# Side-chain swaps in a minibinder against a putative metal-binding protein

A protein surface made largely of loops and strand poses a mixed chemical problem. At this site on a putative metal-binding protein from the Rhizobium/Agrobacterium group, aromatic rings lay among arginines, histidines and acidic residues. A partner had to cover the nonpolar patches while satisfying the charges and backbone groups around them.

Target sequence: MCYDRSSEADVTIFVCTNCRDASDGDLRPGVALIAALREATADKPLSVKPVTCLANCQKSPSAAFSHRTGWSYVFGHLSVESVEDIVTGAMMLADDERGFLPLRGRPACLRGNGMSARIPPFHHHEDMPV

Starting minibinder, 83 residues: QRYRDPRADSIVAHRDKKGQLRAAIAFSFFDSEEDMNEYPTLLYVVDKKGRLRPDPQYGGGEYEPLVTEEMWARARRVARAAL

Predicted starting complex, target first:
Amino acid sequence: MCYDRSSEADVTIFVCTNCRDASDGDLRPGVALIAALREATADKPLSVKPVTCLANCQKSPSAAFSHRTGWSYVFGHLSVESVEDIVTGAMMLADDERGFLPLRGRPACLRGNGMSARIPPFHHHEDMPV
Amino acid sequence: QRYRDPRADSIVAHRDKKGQLRAAIAFSFFDSEEDMNEYPTLLYVVDKKGRLRPDPQYGGGEYEPLVTEEMWARARRVARAAL
């Protein structure tokens, strides 16, 4: 556990593998998704890891881009048919020297209804709550 | 108007890997032509005096007119606190 590979890559894709499909409760669509992502990222500087739940099951399958020093994101309504686009988005985040995922050029599956959360960099200053 | 109900969901400052201070406005708005919400982050470089300069590729662009003076004041306050 303390030998976590996340320190070797700036971006880790966490895939929720336990959430059931909303239409068919016997399916766990994240299982197929993580397998496809692992294959598609084998030659890329990205880590792919399972997570039991991202609390986003109403938008299953879900995944998160966790950036070590930049912005992190949670997406839902993904599919194995979008694996290339998901990898494109993860690489856009990993390659961005500013540490965020630009909207211009972002695949459609990672925009609009696919977006569930934007998480600021871990070490950030934010506006005052009042 | 195409872009409706703009909100600054968060305004933060952060130093990138090269030590450059940046301010980000995490927006939400409804795009009436695409019939969906969009979530751009507008990114600005912060100079040594705390002034915000848009990134040419990722800054304000077509969404910058949606930024209110209140949002600018918040962003400048966050940027100055991070200097």

All structures and binding outcomes described here were predicted by computer, and none was measured. Each round made one or more swaps in the template, the best design so far, and was compared with it.

Round 1. Valine in place of the binder's Leu43 ranked lower. From its strand, the leucine had rested against the target's Arg98 and Phe100, whereas the variant could not be placed reliably on the target. Valine is shorter and branches nearer the backbone, so it may have filled that space poorly. The starting design remained the template.

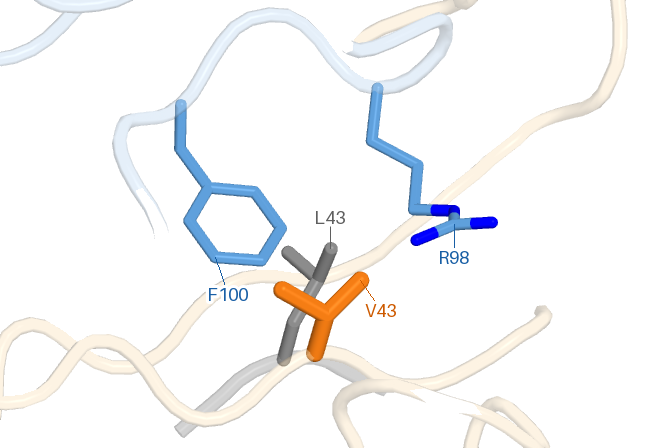
Valine in place of Leu43 near Arg98 and Phe100, with the old side chain gray, the new one orange and target residues blue. Only one of the repeated predictions is pictured each time, with dashes for its possible hydrogen bonds; the text goes by what most predictions agree on, which may be fewer bonds.

Round 2. Alanine in place of the binder's Tyr58 was predicted to be helpful. This loop tyrosine had touched the target's Arg98, Phe100 and Pro102. Alanine gave up Pro102 but kept the others, and the binder's Thr41 gained contact with Phe100. Removing the ring perhaps let the surfaces settle together more closely. This variant became the template.

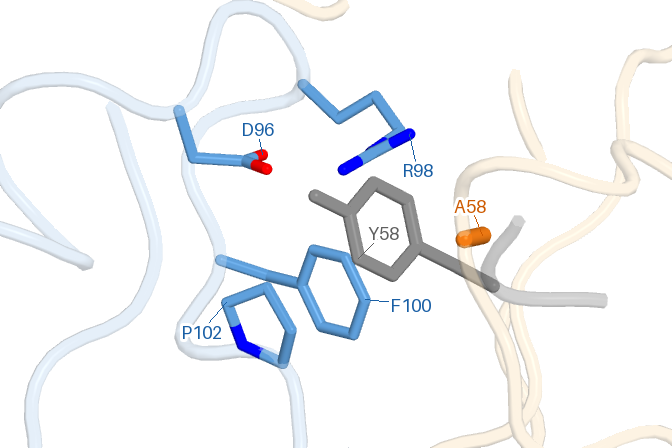
Alanine in place of Tyr58, with the target's Asp96, Arg98, Phe100 and Pro102.

Round 3. With valine in place of the binder's Ile11, the ranking was essentially unchanged. Both residues made a backbone-to-backbone hydrogen bond with the target's Asp127. That bond needs no particular side chain and both residues suit a strand, which probably made the swap harmless. It was not carried forward.

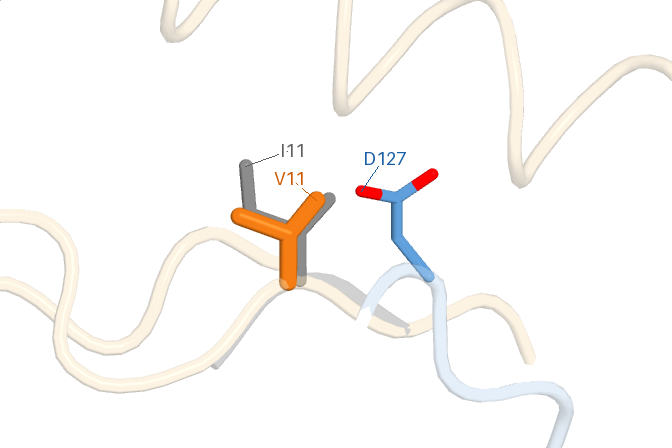
Valine in place of Ile11, beside the target's Asp127.

Round 4. Arginine in place of the binder's Asp16, together with isoleucine in place of Leu43, ranked far lower. Both original residues had touched the target's Arg98, with Leu43 also meeting Phe100, and no dependable complex emerged without them. Arginine could have repelled Arg98, and isoleucine shares valine's early branching, but their effects could not be separated. The template stood.

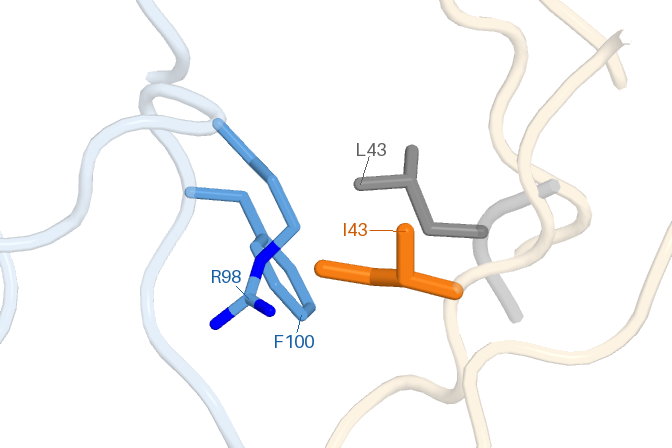
Isoleucine in place of Leu43, laid onto the earlier pose beside the target's Arg98 and Phe100.

Round 5. Tyrosine in place of the binder's Pro56 was predicted to be very harmful and was dropped. The proline had only grazed the target's Arg104, yet the variant's position on the target became uncertain. So faint a contact did not explain the result. Proline may instead have shaped the loop carrying Asp55 and Ala58, both partners of the target's Arg98.

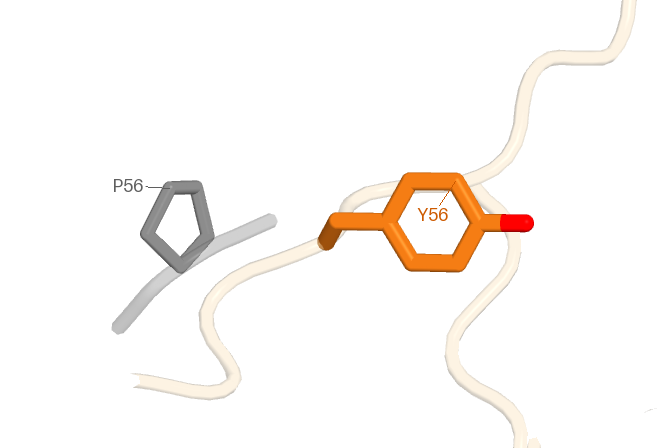
Tyrosine in place of Pro56, laid onto the earlier pose, with no target residue close enough to draw.

Round 6. Tyrosine in place of the binder's Pro40 ranked far below the template, which was kept. The loop retained its backbone hydrogen bond to the target's Arg118, and the new ring reached Leu103. Elsewhere, however, the binder's His14 lost its packing with the target's Trp71, and Lys17 lost hydrogen bonds to the backbone of the target's Ala94 and Asp96. A local gain seemed to have come at the cost of the wider fit.

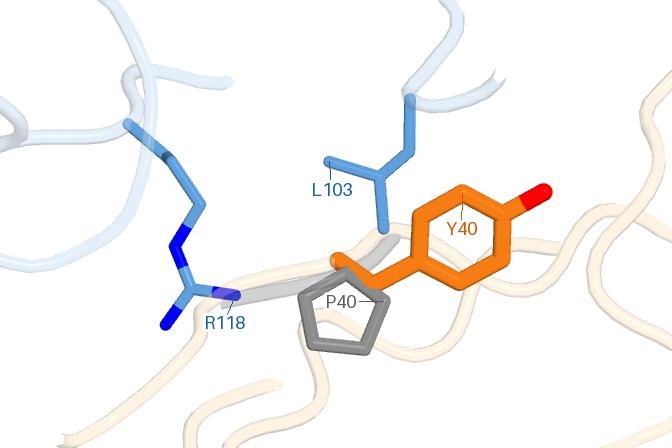
Tyrosine in place of Pro40, with the target's Leu103 and Arg118.

Round 7. A variant with threonine in place of the binder's Ser10 and glycine in place of Arg77 ranked much lower and was set aside. Ser10 had just brushed the target's Glu126, while Arg77 had formed a salt bridge from its helix to the target's Asp127. The variant had no trustworthy placement. Glycine removes that charge and tends to weaken helices, although threonine could also have contributed.

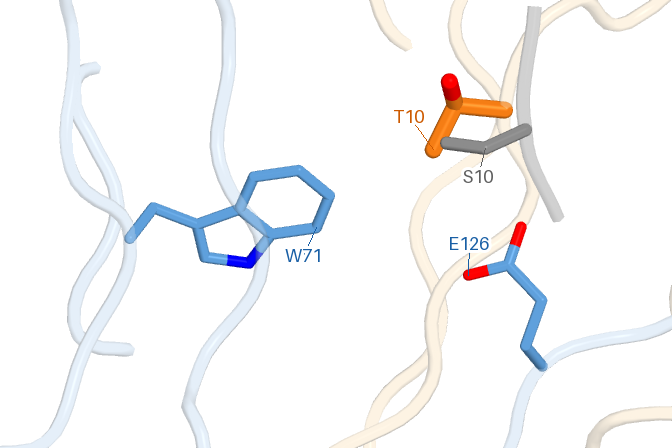
Threonine in place of Ser10, laid onto the earlier pose near the target's Trp71 and Glu126.

Round 8. Isoleucine in place of the binder's His14, combined with glutamate in place of Arg77, was predicted to do great harm. The histidine had hydrogen-bonded to the target's Trp71 and nestled against it, Pro121 and His124. Isoleucine's side chain cannot make that bond, and glutamate would bring a like charge near the target's Asp127. Either might explain why no clear binding arrangement was found. Neither was kept.

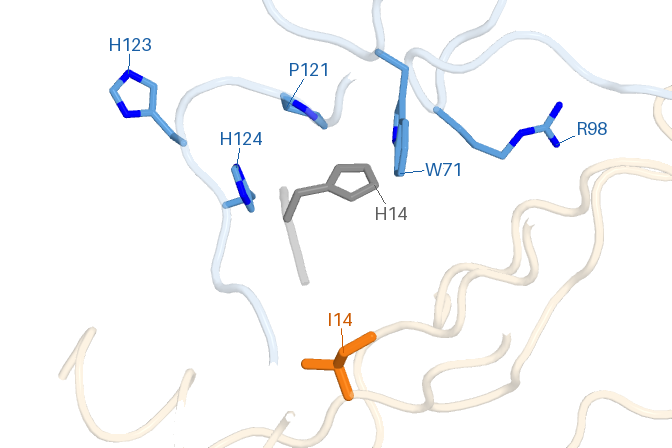
Isoleucine in place of His14, laid onto the earlier pose among the target's Trp71, Arg98, Pro121, His123 and His124.

Round 9. The ranking fell steeply with arginine in place of the binder's Ala13 and asparagine in place of Gln57. Ala13 had paired its backbone with that of the target's His125, while Gln57 had scarcely reached the target's Arg98. The variant's docking was unresolved. A long, charged side chain might have disturbed the strand pairing, though neither swap was tested alone. The template was retained.

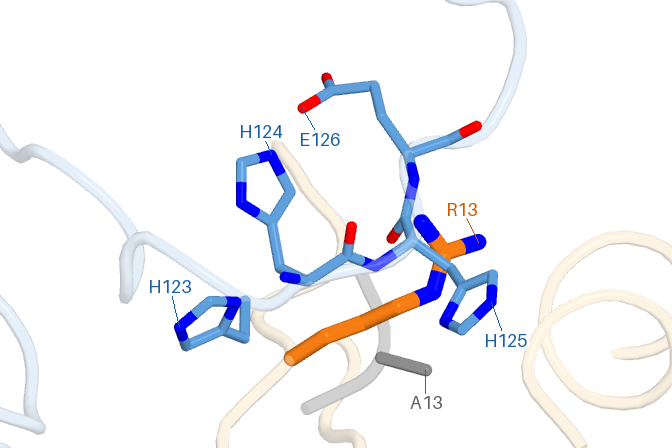
Arginine in place of Ala13, laid onto the earlier pose along the target's His123, His124, His125 and Glu126.

Round 10. Methionine in place of the binder's Ala24 ranked far lower and was discarded. Like alanine, it touched the target's Trp71, and it also reached Arg98, but the binder shifted. Its Ile11 exchanged the target's Asp127 for Glu126 as a backbone partner, and its Val12 left His124 and Glu126 for His123. The extra bulk apparently pushed the paired strands out of register.

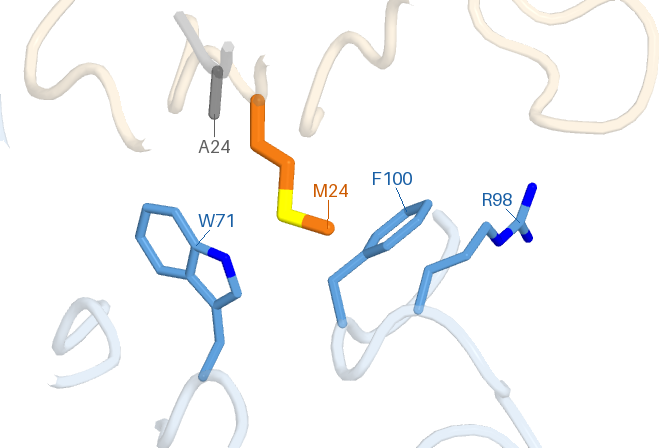
Methionine in place of Ala24, with the target's Trp71, Arg98 and Phe100.

Round 11. Leucine in place of the binder's Tyr39 was predicted to be harmful, so tyrosine stayed. Leucine preserved the packing and backbone hydrogen bond with the target's Arg118 but lost Gly112 and Met115. The binder's Asn37 picked up Gly112 and its His14 bonded to the backbone of Arg98, while the Ile11 bond to Asp127 and the His14 bond to Trp71 disappeared. The broad ring probably spanned this patch better.

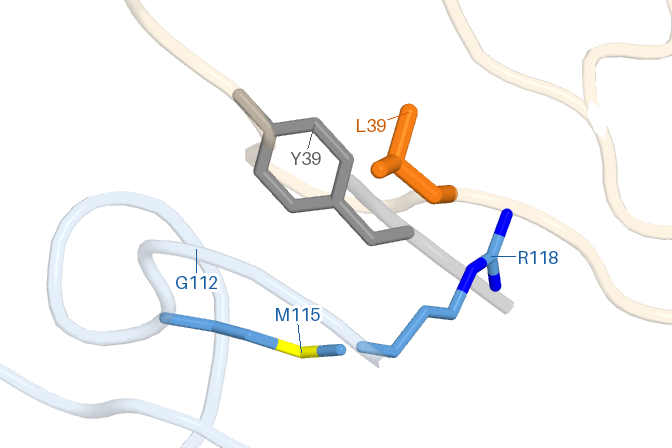
Leucine in place of Tyr39, with the target's Gly112, Met115 and Arg118.

Round 12. Methionine in place of the binder's Thr41, along with serine in place of Ala82, ranked lower and was not adopted. Methionine kept threonine's contacts with the target's Trp71 and Phe100, but serine loosened alanine's contact with His125. Although the binder's Glu62 gained a salt bridge to Arg104, its His14 lost Trp71 and its Lys17 lost Ala94. Crowding at 41 or added polarity at 82 could have been responsible.

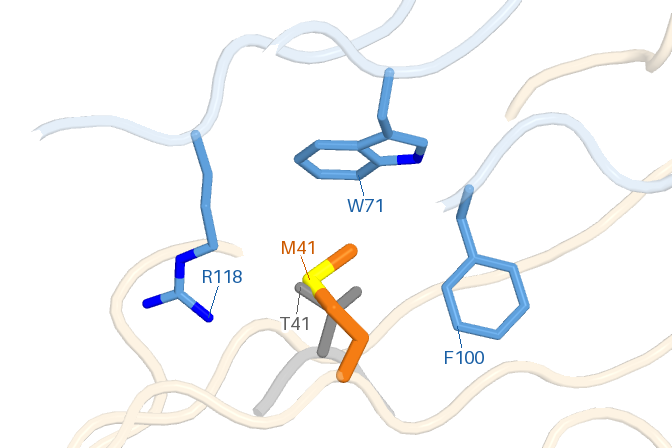
Methionine in place of Thr41, with the target's Trp71, Phe100 and Arg118.

Round 13. Histidine in place of the binder's Val12, paired with methionine in place of Thr41, ranked far lower, leaving the template unchanged. Valine had fitted against the target's Trp71, His124 and Glu126, and threonine against Trp71 and Phe100. No credible complex was predicted. Enlarging both neighbors of the tryptophan may have overfilled the space, but the blame could not be divided.

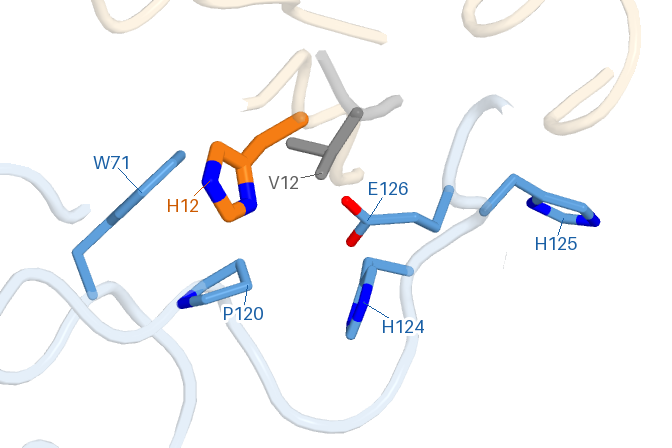
Histidine in place of Val12, laid onto the earlier pose near the target's Trp71, Pro120, His124, His125 and Glu126.

Round 14. Tyrosine in place of the binder's His14, together with leucine in place of Ala26, ranked higher. Tyrosine preserved the hydrogen bond to the target's Trp71 and the packing with Trp71, Pro121 and His124, and added a hydrogen bond to the backbone of Arg98. Leucine kept alanine's contact with the target's Arg118 and extended to Trp71. Both plausibly filled available space, though neither could be credited alone. The pair entered the template.

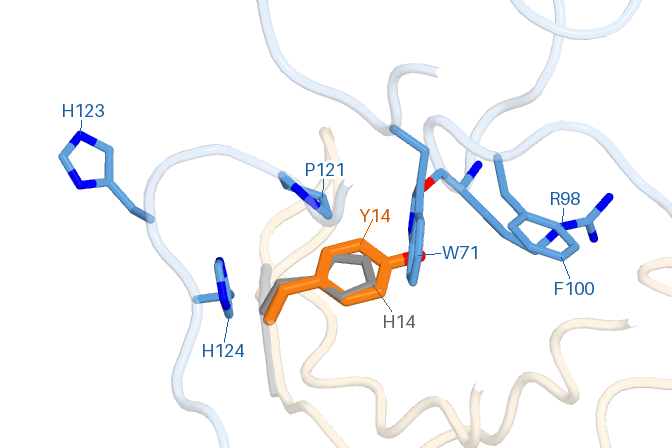
Tyrosine in place of His14, among the target's Trp71, Arg98, Phe100, Pro121, His123 and His124.

Round 15. Proline in place of the binder's Glu38, with tryptophan in place of Pro40, was predicted to be severely harmful. Glutamate's salt bridge to the target's Arg111 and hydrogen bond to the Gly112 backbone vanished with nothing steady replacing them. Tryptophan kept the contacts with Leu103 and Arg118 that Pro40 made in this template, but the binder's Ser28 lost its bond to Arg118, and its Tyr39 left Gly112 and Met115. Either swap could have distorted this segment, and both were dropped.

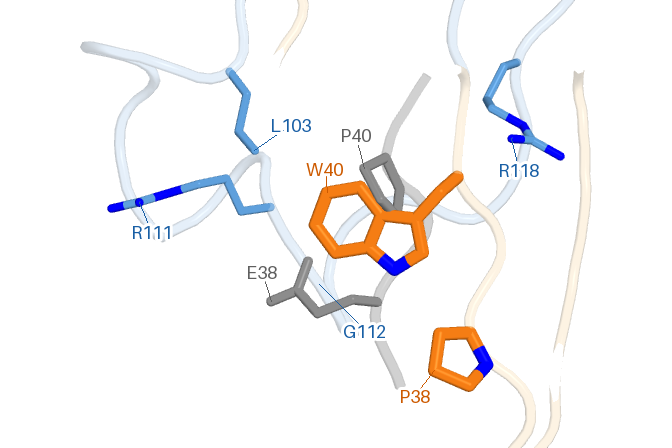
Tryptophan in place of Pro40 and proline in place of Glu38, with the target's Leu103, Arg111, Gly112 and Arg118.

Round 16. Asparagine in place of the binder's Leu26 and aspartate in place of Pro40 together ranked far lower, and the template held. Both kept their predecessors' target partners, but put polar groups against Trp71 and Leu103, respectively. The binder's Glu38 and Tyr63 gained contact with Leu103, while its Ser28 and Tyr39 lost hydrogen bonds to Arg118 and its Ala58 left Arg98. Poorly satisfied polar groups or the loss of proline's stiffness may have been the cause.

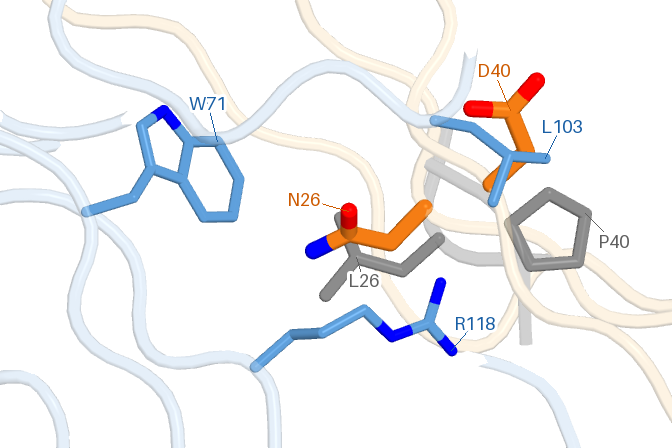
Asparagine in place of Leu26 and aspartate in place of Pro40, with the target's Trp71, Leu103 and Arg118.

The best design overall came from round 14 and carried Tyr14, Leu26 and Ala58. It ranked far higher than the starting design, and its interface was predicted with confidence.

Final sequence: QRYRDPRADSIVAYRDKKGQLRAAILFSFFDSEEDMNEYPTLLYVVDKKGRLRPDPQAGGGEYEPLVTEEMWARARRVARAAL

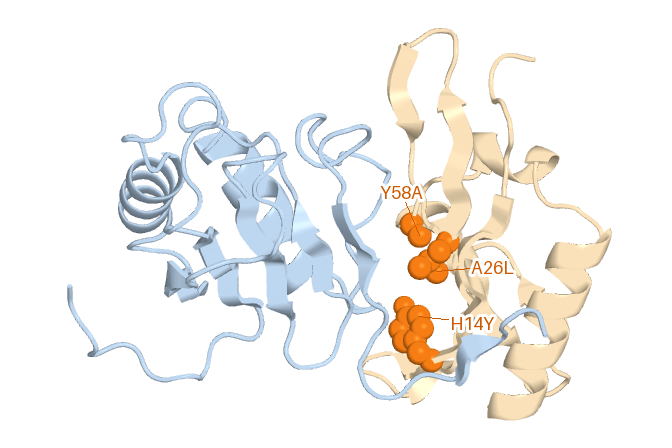
The final complex, with the target pale blue, the binder pale orange and side chains that differ from the start as orange spheres.

The predictions favored a binder that paired its backbone, at positions 11 and 13, with the target's Asp127 and His125, and surrounded the target's Trp71 with closely fitted side chains. These were compact Val12, Ala24 and Thr41, a hydrogen-bonding ring at 14 and leucine at 26, the last two supported as a pair. The target's Arg98 and Phe100 were best met by leucine at 43 and a small residue at 58. Around the target's Arg118, the preferred binder kept a broad ring at 39, proline at 40 and a hydrogen bond from Ser28.

Complementary charges completed the modelled interface, though none was tested alone. The binder's Asp9, Glu38 and Asp55 faced the target's Arg118, Arg111 and Arg98, its Lys18 faced Glu97, and its Arg74 and Arg77 faced Asp127. The predictions disfavored bulk at 24, early branching at 43, and tyrosine in place of the loop prolines at 40 and 56. A new contact was generally a poor trade when it displaced the strand pairing or the fit around Trp71.